Q: The target is an SCP domain-containing protein from Gammaproteobacteria, and the binder is an antibody Fv.

Target sequence: MAGDCKMDETDRALLNRVNEARSQPRQCGDQNFDAAEPLSWNCKLTDAARAHSEDMVELEFFSHTGPEGREIGERVSQRNYTWSAVGENIAAGQNSVDQVVDGWLSSPGHCANIMRAEFTEMGAARIEAPGSKYSPLWTQVFARQR

Starting design: VH: QVQLQESGPGLVKPSETLSLTCTVSGFSVSRYNLHWVRQAPGKGLEWLGVIKFAGETDYNTPFTSRLTISVDTSKNQFSLKLSSVTAADTAVYYCARRSFFAFSHWGQGTLVTVSS VL: EIVLTQSPDFQSVTPKEKVTITCRASQSIGGGLHWYQQKPDQSPKLLIKHAKTLQSGIPSRFSGSGSGTDFTLTINSLEAEDAATYYCQQSYDTIRTFGQGTKLEIK

Predicted complex (target, then binder):
């Protein structure tokens, strides 16, 4: 049993909002995207997302590049997920799923990640950073298994 | 297990550069954000700056033109250089590592006196 | 810059009494405040992180409270070994700051 991968209320709301956005065509900046199939939640992608948000909190940075220069592809591979496509959105300071998803959808690059048809799975995490003006830190990871 | 130790000259002449090294053990300098803090005799603690795990630095405002913090990963050390020193820079200098936002580990401190 | 103002600067205290030290931040810092004890000729020692979390090995007579701008360090039933200078420190901002310190001496 994948014991700590049960979706909580936040996870379900996030996945539902993302799949709602994917269910209809959408323009992200100057690029048009067709409707895409709904994503499935994945535990390994969630573990990668949680670890990255924890690093951003502990090491006080906000970037797709983590410790030892690792990017999202390496972080996902470290969790024994063999991917053919991978993407990542991060955010800081939004206190609700609606706020963070609306923010990502209004940003062309983040919106494109949400709408990219080649992704089949998603994971995400929100980590509180007590006493930080950037709390909470969100990481959303998209991938396609090979 | 985790240890930090400052080293360097205890006496520096005015207008010269104060240079200190912190040698660490029990962890890698490339995995943590590393800080310098000082304390003038009879005074409170003053945060000087940080070098982050990826090499980026942030310095306290009064020191931005004089302070350089650097890291030597091959020796597991990080260093402080403070240029154009005056008597006001006489202090005990501490290196410190934070864990979850607080300075959980400190060196023993080294007194640097700025005098002719 | 976030200024931390401690009160009092100095207090002469009697063993077994309750001692309260305050730290006020110039803006809200949530729970991003930490307390240190420093004895003469020693490095600072972390007592409490995130306003309220007592560190391992610190006697239970120490406690912390507060959030936002007003924070308190309490020593219940003071002991002679608690004579020291106490500092608050904020980590809310990238530029860290300390309070000016509170010196406790035994009467």

How does this design sit on the target?

A: Every structure and binding outcome here is computed, not measured. Numbering runs sequentially along each chain; binder residues carry VH or VL, and unlabelled residues belong to the target.

VH covers the helical V57, E58 and L59 and the loop that follows. VH N33 and VH K52 hydrogen-bond to the backbones of L59 and E60 respectively, while VH F53 rests against L59, F61 and P67. VH R98 forms salt bridges with E58 and E60, VH F100 makes a backbone hydrogen bond to E58, and VH F101 lies against V57 and A129. VL Y92 lines the loop residues G131, S132 and K133, VL D93 pairs with K133, and VL R96 pairs with E60.

Q: What does the first step, VL Y92F + VL D93L, do?

A: It underperforms the start in silico. VL 92 loses its hydroxyl, and VL 93 loses the charge that paired with K133. Leucine is plausibly a poor partner for that lysine, but the variant has no reliable pose to confirm this.

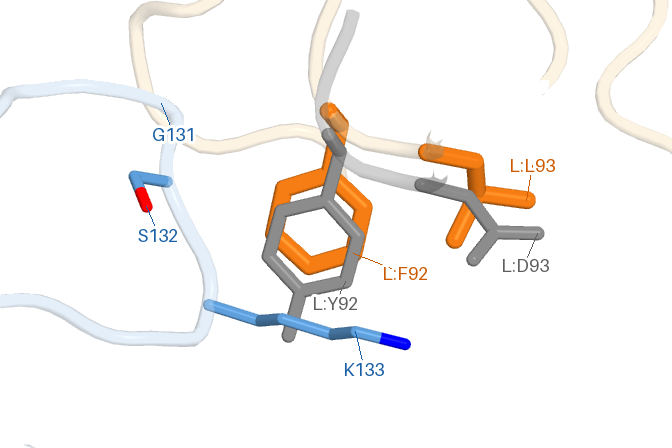
VL Y92F + VL D93L beside target G131, S132 and K133, with old side chains gray, new ones orange and target residues blue. In every panel, a dashed line is a polar contact in that particular model; the text follows the consensus of the predictions, so the two can differ.

Q: And VH N33M + VH K52T?

A: This pair scores below the start. Both original side chains hydrogen-bond to the target backbone, at L59 and E60. Methionine cannot donate such a bond and threonine may be too short to reach, though the new contacts are uncertain.

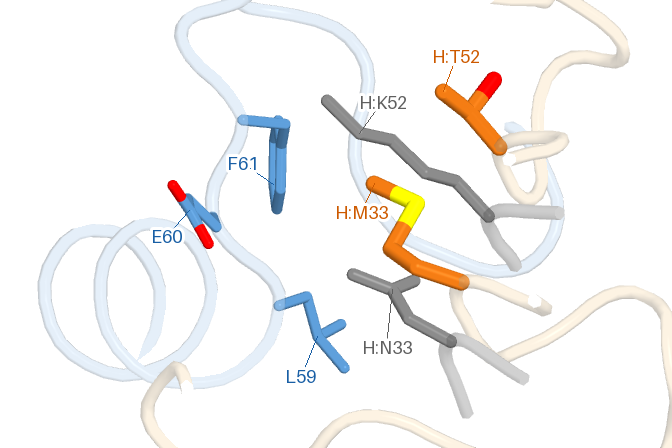
VH N33M + VH K52T near target L59, E60 and F61.

Q: How does VH S99A + VH F101S fare?

A: It is far less likely to bind, by the model, and cannot be placed with confidence. VH S99 only grazes E58, whereas VH F101 covers the nonpolar V57 and A129. Losing the ring is a plausible cost, although the edits are not separated.

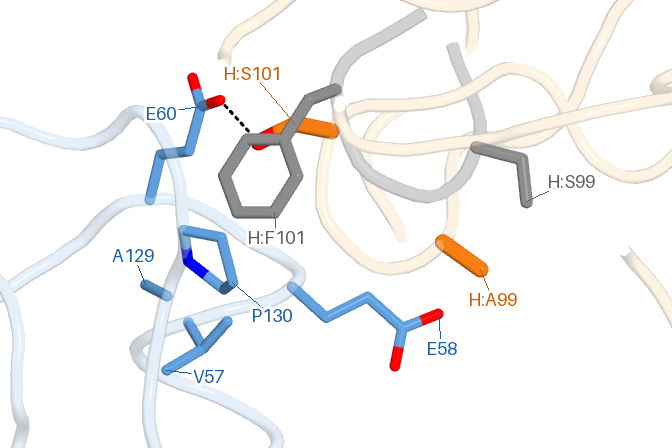
VH S99A + VH F101S with target V57, E58, E60, A129 and P130.

Q: What about VH N33P + VL G32Q?

A: It scores far below the start, with no dependable pose. Proline removes the amide that bonds to L59 and constrains the VH backbone. Glutamine adds bulk where VL G32 just brushes G131. Either could disturb the fit.

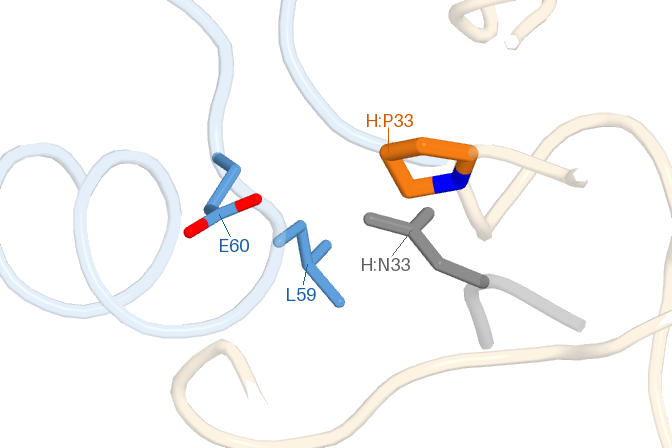
VH N33P beside target L59 and E60.

Q: What comes of VH F100Y + VL G32A?

A: It outperforms the start in silico and becomes the running best, so both edits carry forward. VH Y100 keeps the backbone bond to E58 and adds packing against V57, while VL A32 settles onto G131. Elsewhere, VH R31 gains a salt bridge with E68, VH F101 reaches G131, and VL S91 bonds to the G131 backbone, although VL Y92 leaves G131 and S132. Small additions seem to improve the fit, with neither edit creditable alone.

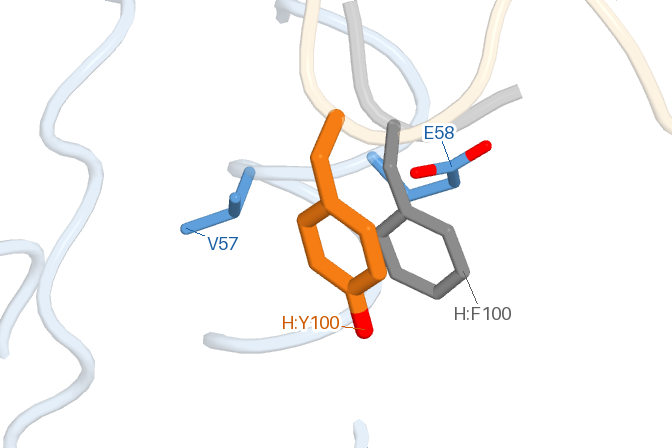
VH F100Y beside target V57 and E58.

Q: How about VH F53Y + VH Y100F?

A: That scores below the running best. VH Y53 meets the same L59, F61 and P67 as before, but the restored VH F100 lets go of V57. Also lost are the bond from VH K52 to E60 and the packing of VH F101 on G131 and VL H50 on P130. This fits a benefit from tyrosine at VH 100, though the hydroxyl at VH 53 could also cost something.

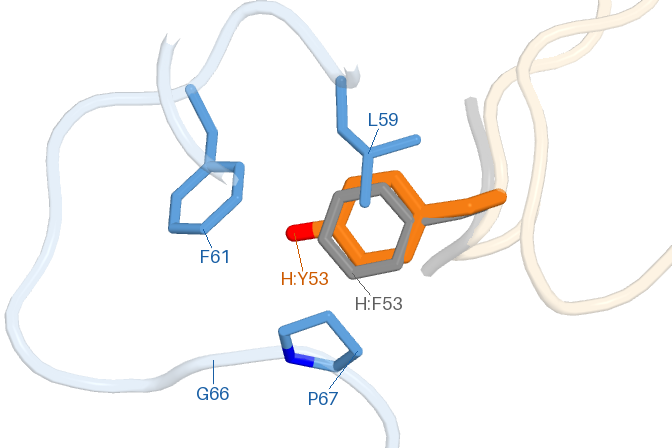
VH F53Y with target L59, F61, G66 and P67.

Q: And VH F53I + VH Y100N, at the same positions?

A: The variant underperforms by a wide margin in silico. It gives up the ring against L59, F61 and P67 along with the ring against V57. Smaller side chains probably cover these nonpolar surfaces poorly, but no trustworthy pose emerges.

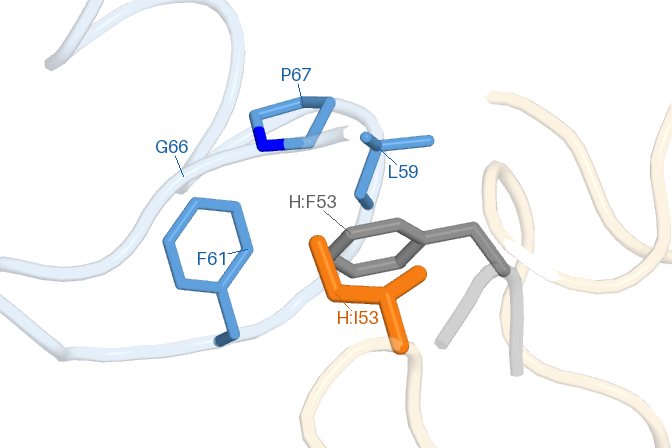
VH F53I with target L59, F61, G66 and P67.

Q: What does VH F101H + VL D93Y do?

A: Binding becomes far less likely, by the model, and the placement is uncertain. In the running best, VH F101 nestles among V57, E60, A129, G131 and S132, while VL D93 hardly reaches K133. Histidine may be too polar for that niche, or the added tyrosine too bulky.

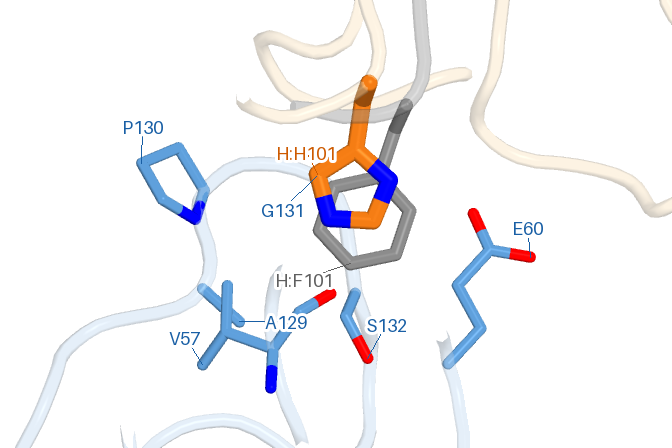
VH F101H among target V57, E60 and A129 through S132.

Q: How does VH K52G + VL H50L compare?

A: It falls far below the running best in score. Glycine removes the side chain that bonds to the E60 backbone, and leucine replaces a flat ring lying against P130. Both losses could matter, but without a credible pose the cause stays open.

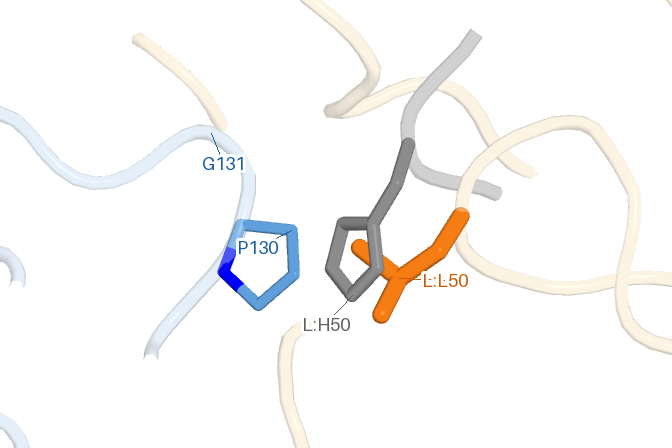
VL H50L beside target P130 and G131.

Q: And VH N33V + VH F101L?

A: This step underperforms heavily in silico, leaving the contacts unresolved. Valine cannot reproduce the side-chain bond from VH N33 to L59. Leucine keeps VH 101 nonpolar but lacks the broad face that spans V57 and G131, so hydrophobicity alone seems insufficient for this pair of positions.

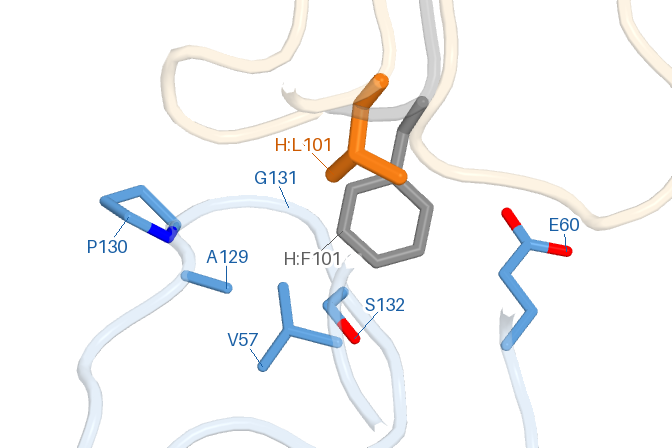
VH F101L among target V57, E60 and A129 through S132.

Q: What happens with VH F53M + VH S99K?

A: It scores below the running best. VH M53 holds L59 and F61 but loses P67, while VH K99 turns a glancing contact with E58 into packing and a salt bridge.

The neighbours shift too. VH Y32 takes over packing on L59 from VH N33, and the backbones of VH Y100 and VH F101 gain bonds to the E58 backbone and to E60 respectively. VH K52 and VH R98 lose their bonds to the target backbone. The new charge pair apparently does not offset the losses.

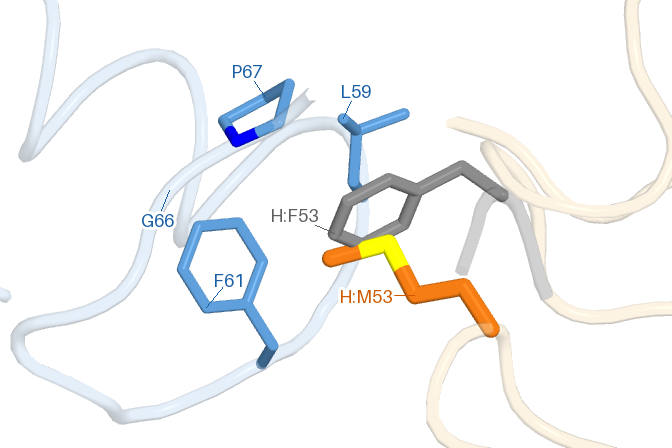
VH F53M with target L59, F61, G66 and P67.

Q: What about VL A32Q + VL S91R?

A: By the model, it is much less likely to bind. The small VL A32 sits against G131, and VL S91 bonds to that residue's backbone. Long replacements may crowd this close approach, an inference since the variant finds no convincing pose.

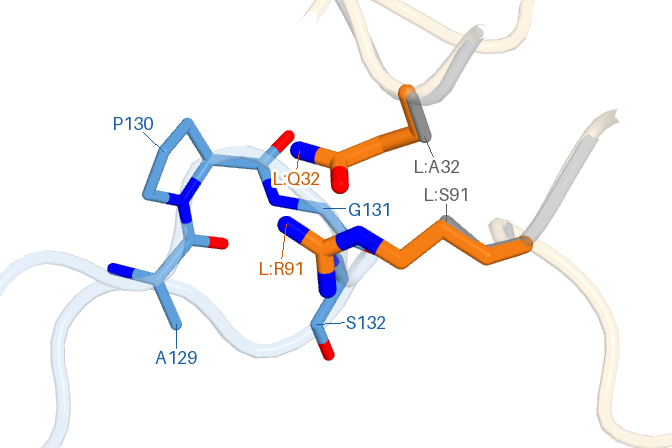
VL A32Q + VL S91R, laid onto the earlier design's pose, near target A129 through S132.

Q: And VH F53V + VL G31Y?

A: It scores far below the running best and has no reliable placement. Valine probably cannot span L59, F61 and P67 as VH F53 does. Tyrosine also puts a large ring where VL G31 only skims P130, so the blame cannot be assigned.

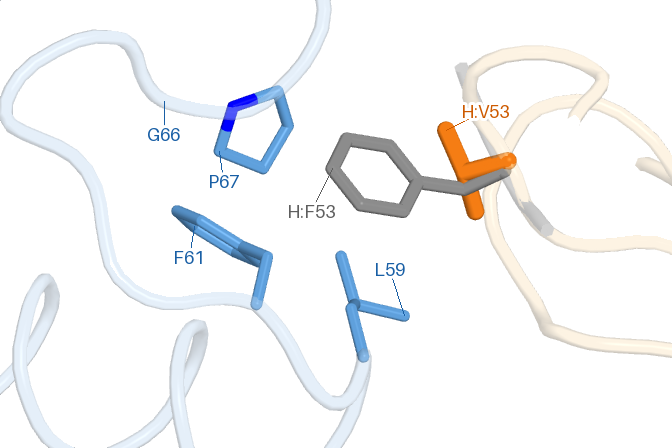
VH F53V with target L59, F61, G66 and P67.

Q: How does VL Y92W + VL R96Y fare?

A: It outperforms the running best by a wide margin in silico and replaces it, carrying both edits forward. VL W92 covers S132 as well as K133, where the tyrosine reaches only K133. VL Y96 gives up the salt bridge with E60 and scarcely meets that residue.

The VH F101 backbone now bonds to E60, VH Y100 pairs backbone to backbone with E58, and VH Y32 replaces VH N33 in packing on L59. VH K52 and VH R98 lose their bonds to the target backbone. The broader indole may suit the loop, but neither edit is isolated. The same VH shifts accompany VH F53M + VH S99K, so they cannot explain the gain alone.

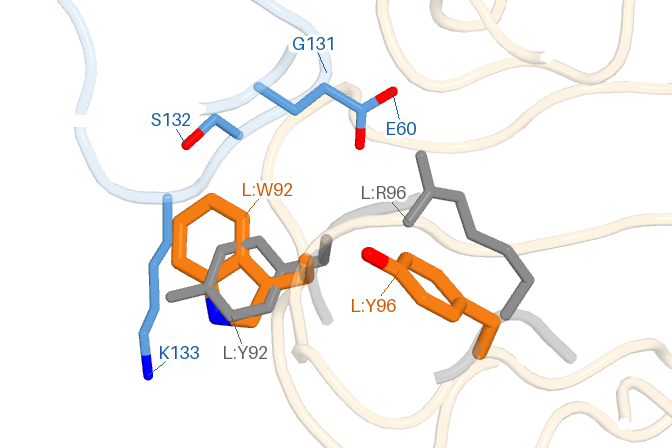
VL Y92W + VL R96Y with target E60, G131, S132 and K133.

Q: What does VH K52D + VH R98S do?

A: The design becomes less likely to bind, by the model. VH 52 has no stable contact before or after. VH S98 offers E60 a hydrogen bond in place of arginine's packing and salt bridge. Both edits make the binder more negative, which probably suits this acidic patch poorly.

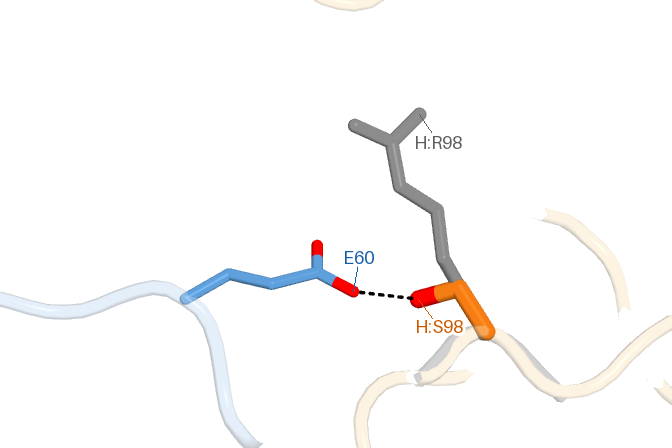
VH R98S beside target E60.

Q: And VL G31L + VL Y96R?

A: It underperforms the running best in silico. VL L31 makes fuller contact with P130 than glycine does, and VL R96 restores the salt bridge with E60. VH S99 also gains a bond to E58, and VH F101 reaches A129. These added contacts do not explain the decline.

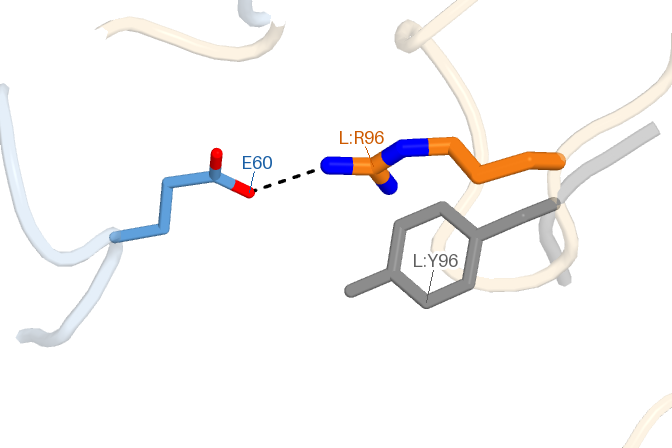
VL Y96R beside target E60.

Q: Which design is best overall?

A: The one with VH F100Y + VL G32A + VL Y92W + VL R96Y. It scores far above the start, and its interface is predicted with moderate confidence.

Final design: VH: QVQLQESGPGLVKPSETLSLTCTVSGFSVSRYNLHWVRQAPGKGLEWLGVIKFAGETDYNTPFTSRLTISVDTSKNQFSLKLSSVTAADTAVYYCARRSYFAFSHWGQGTLVTVSS VL: EIVLTQSPDFQSVTPKEKVTITCRASQSIGGALHWYQQKPDQSPKLLIKHAKTLQSGIPSRFSGSGSGTDFTLTINSLEAEDAATYYCQQSWDTIYTFGQGTKLEIK

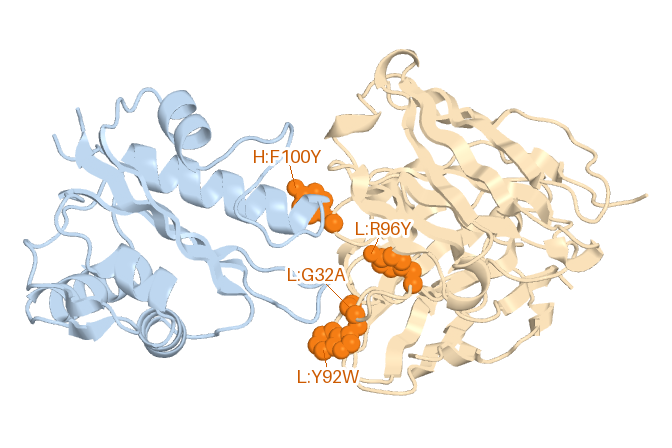
The whole final complex, with the target pale blue, the binder pale orange and side chains that differ from the start as orange spheres.

Q: What does this target want from a binder?

A: The predictions favor aromatic cover over its nonpolar patches and loops: VH F53 on L59, F61 and P67, VH Y100 on V57 and E58, VH F101 between V57 and G131, and VL W92 along S132 and K133. They also favor a few polar anchors, with VH N33 bonding to the L59 backbone and a positive VH R98 facing E60. Near G131 they prefer small side chains, VL A32 and VL S91, with the VL H50 ring against P130. Tyrosine at VL 96 belongs to the higher-scoring design in both comparisons with arginine.

Since the edits come in pairs, each preference is an inference. The predictions argue against trading the VH rings for smaller or aliphatic side chains, crowding G131 with long ones, or stripping the polar anchors. They also caution against counting on an extra salt bridge to E58 or E60, which does not by itself ensure better predicted binding.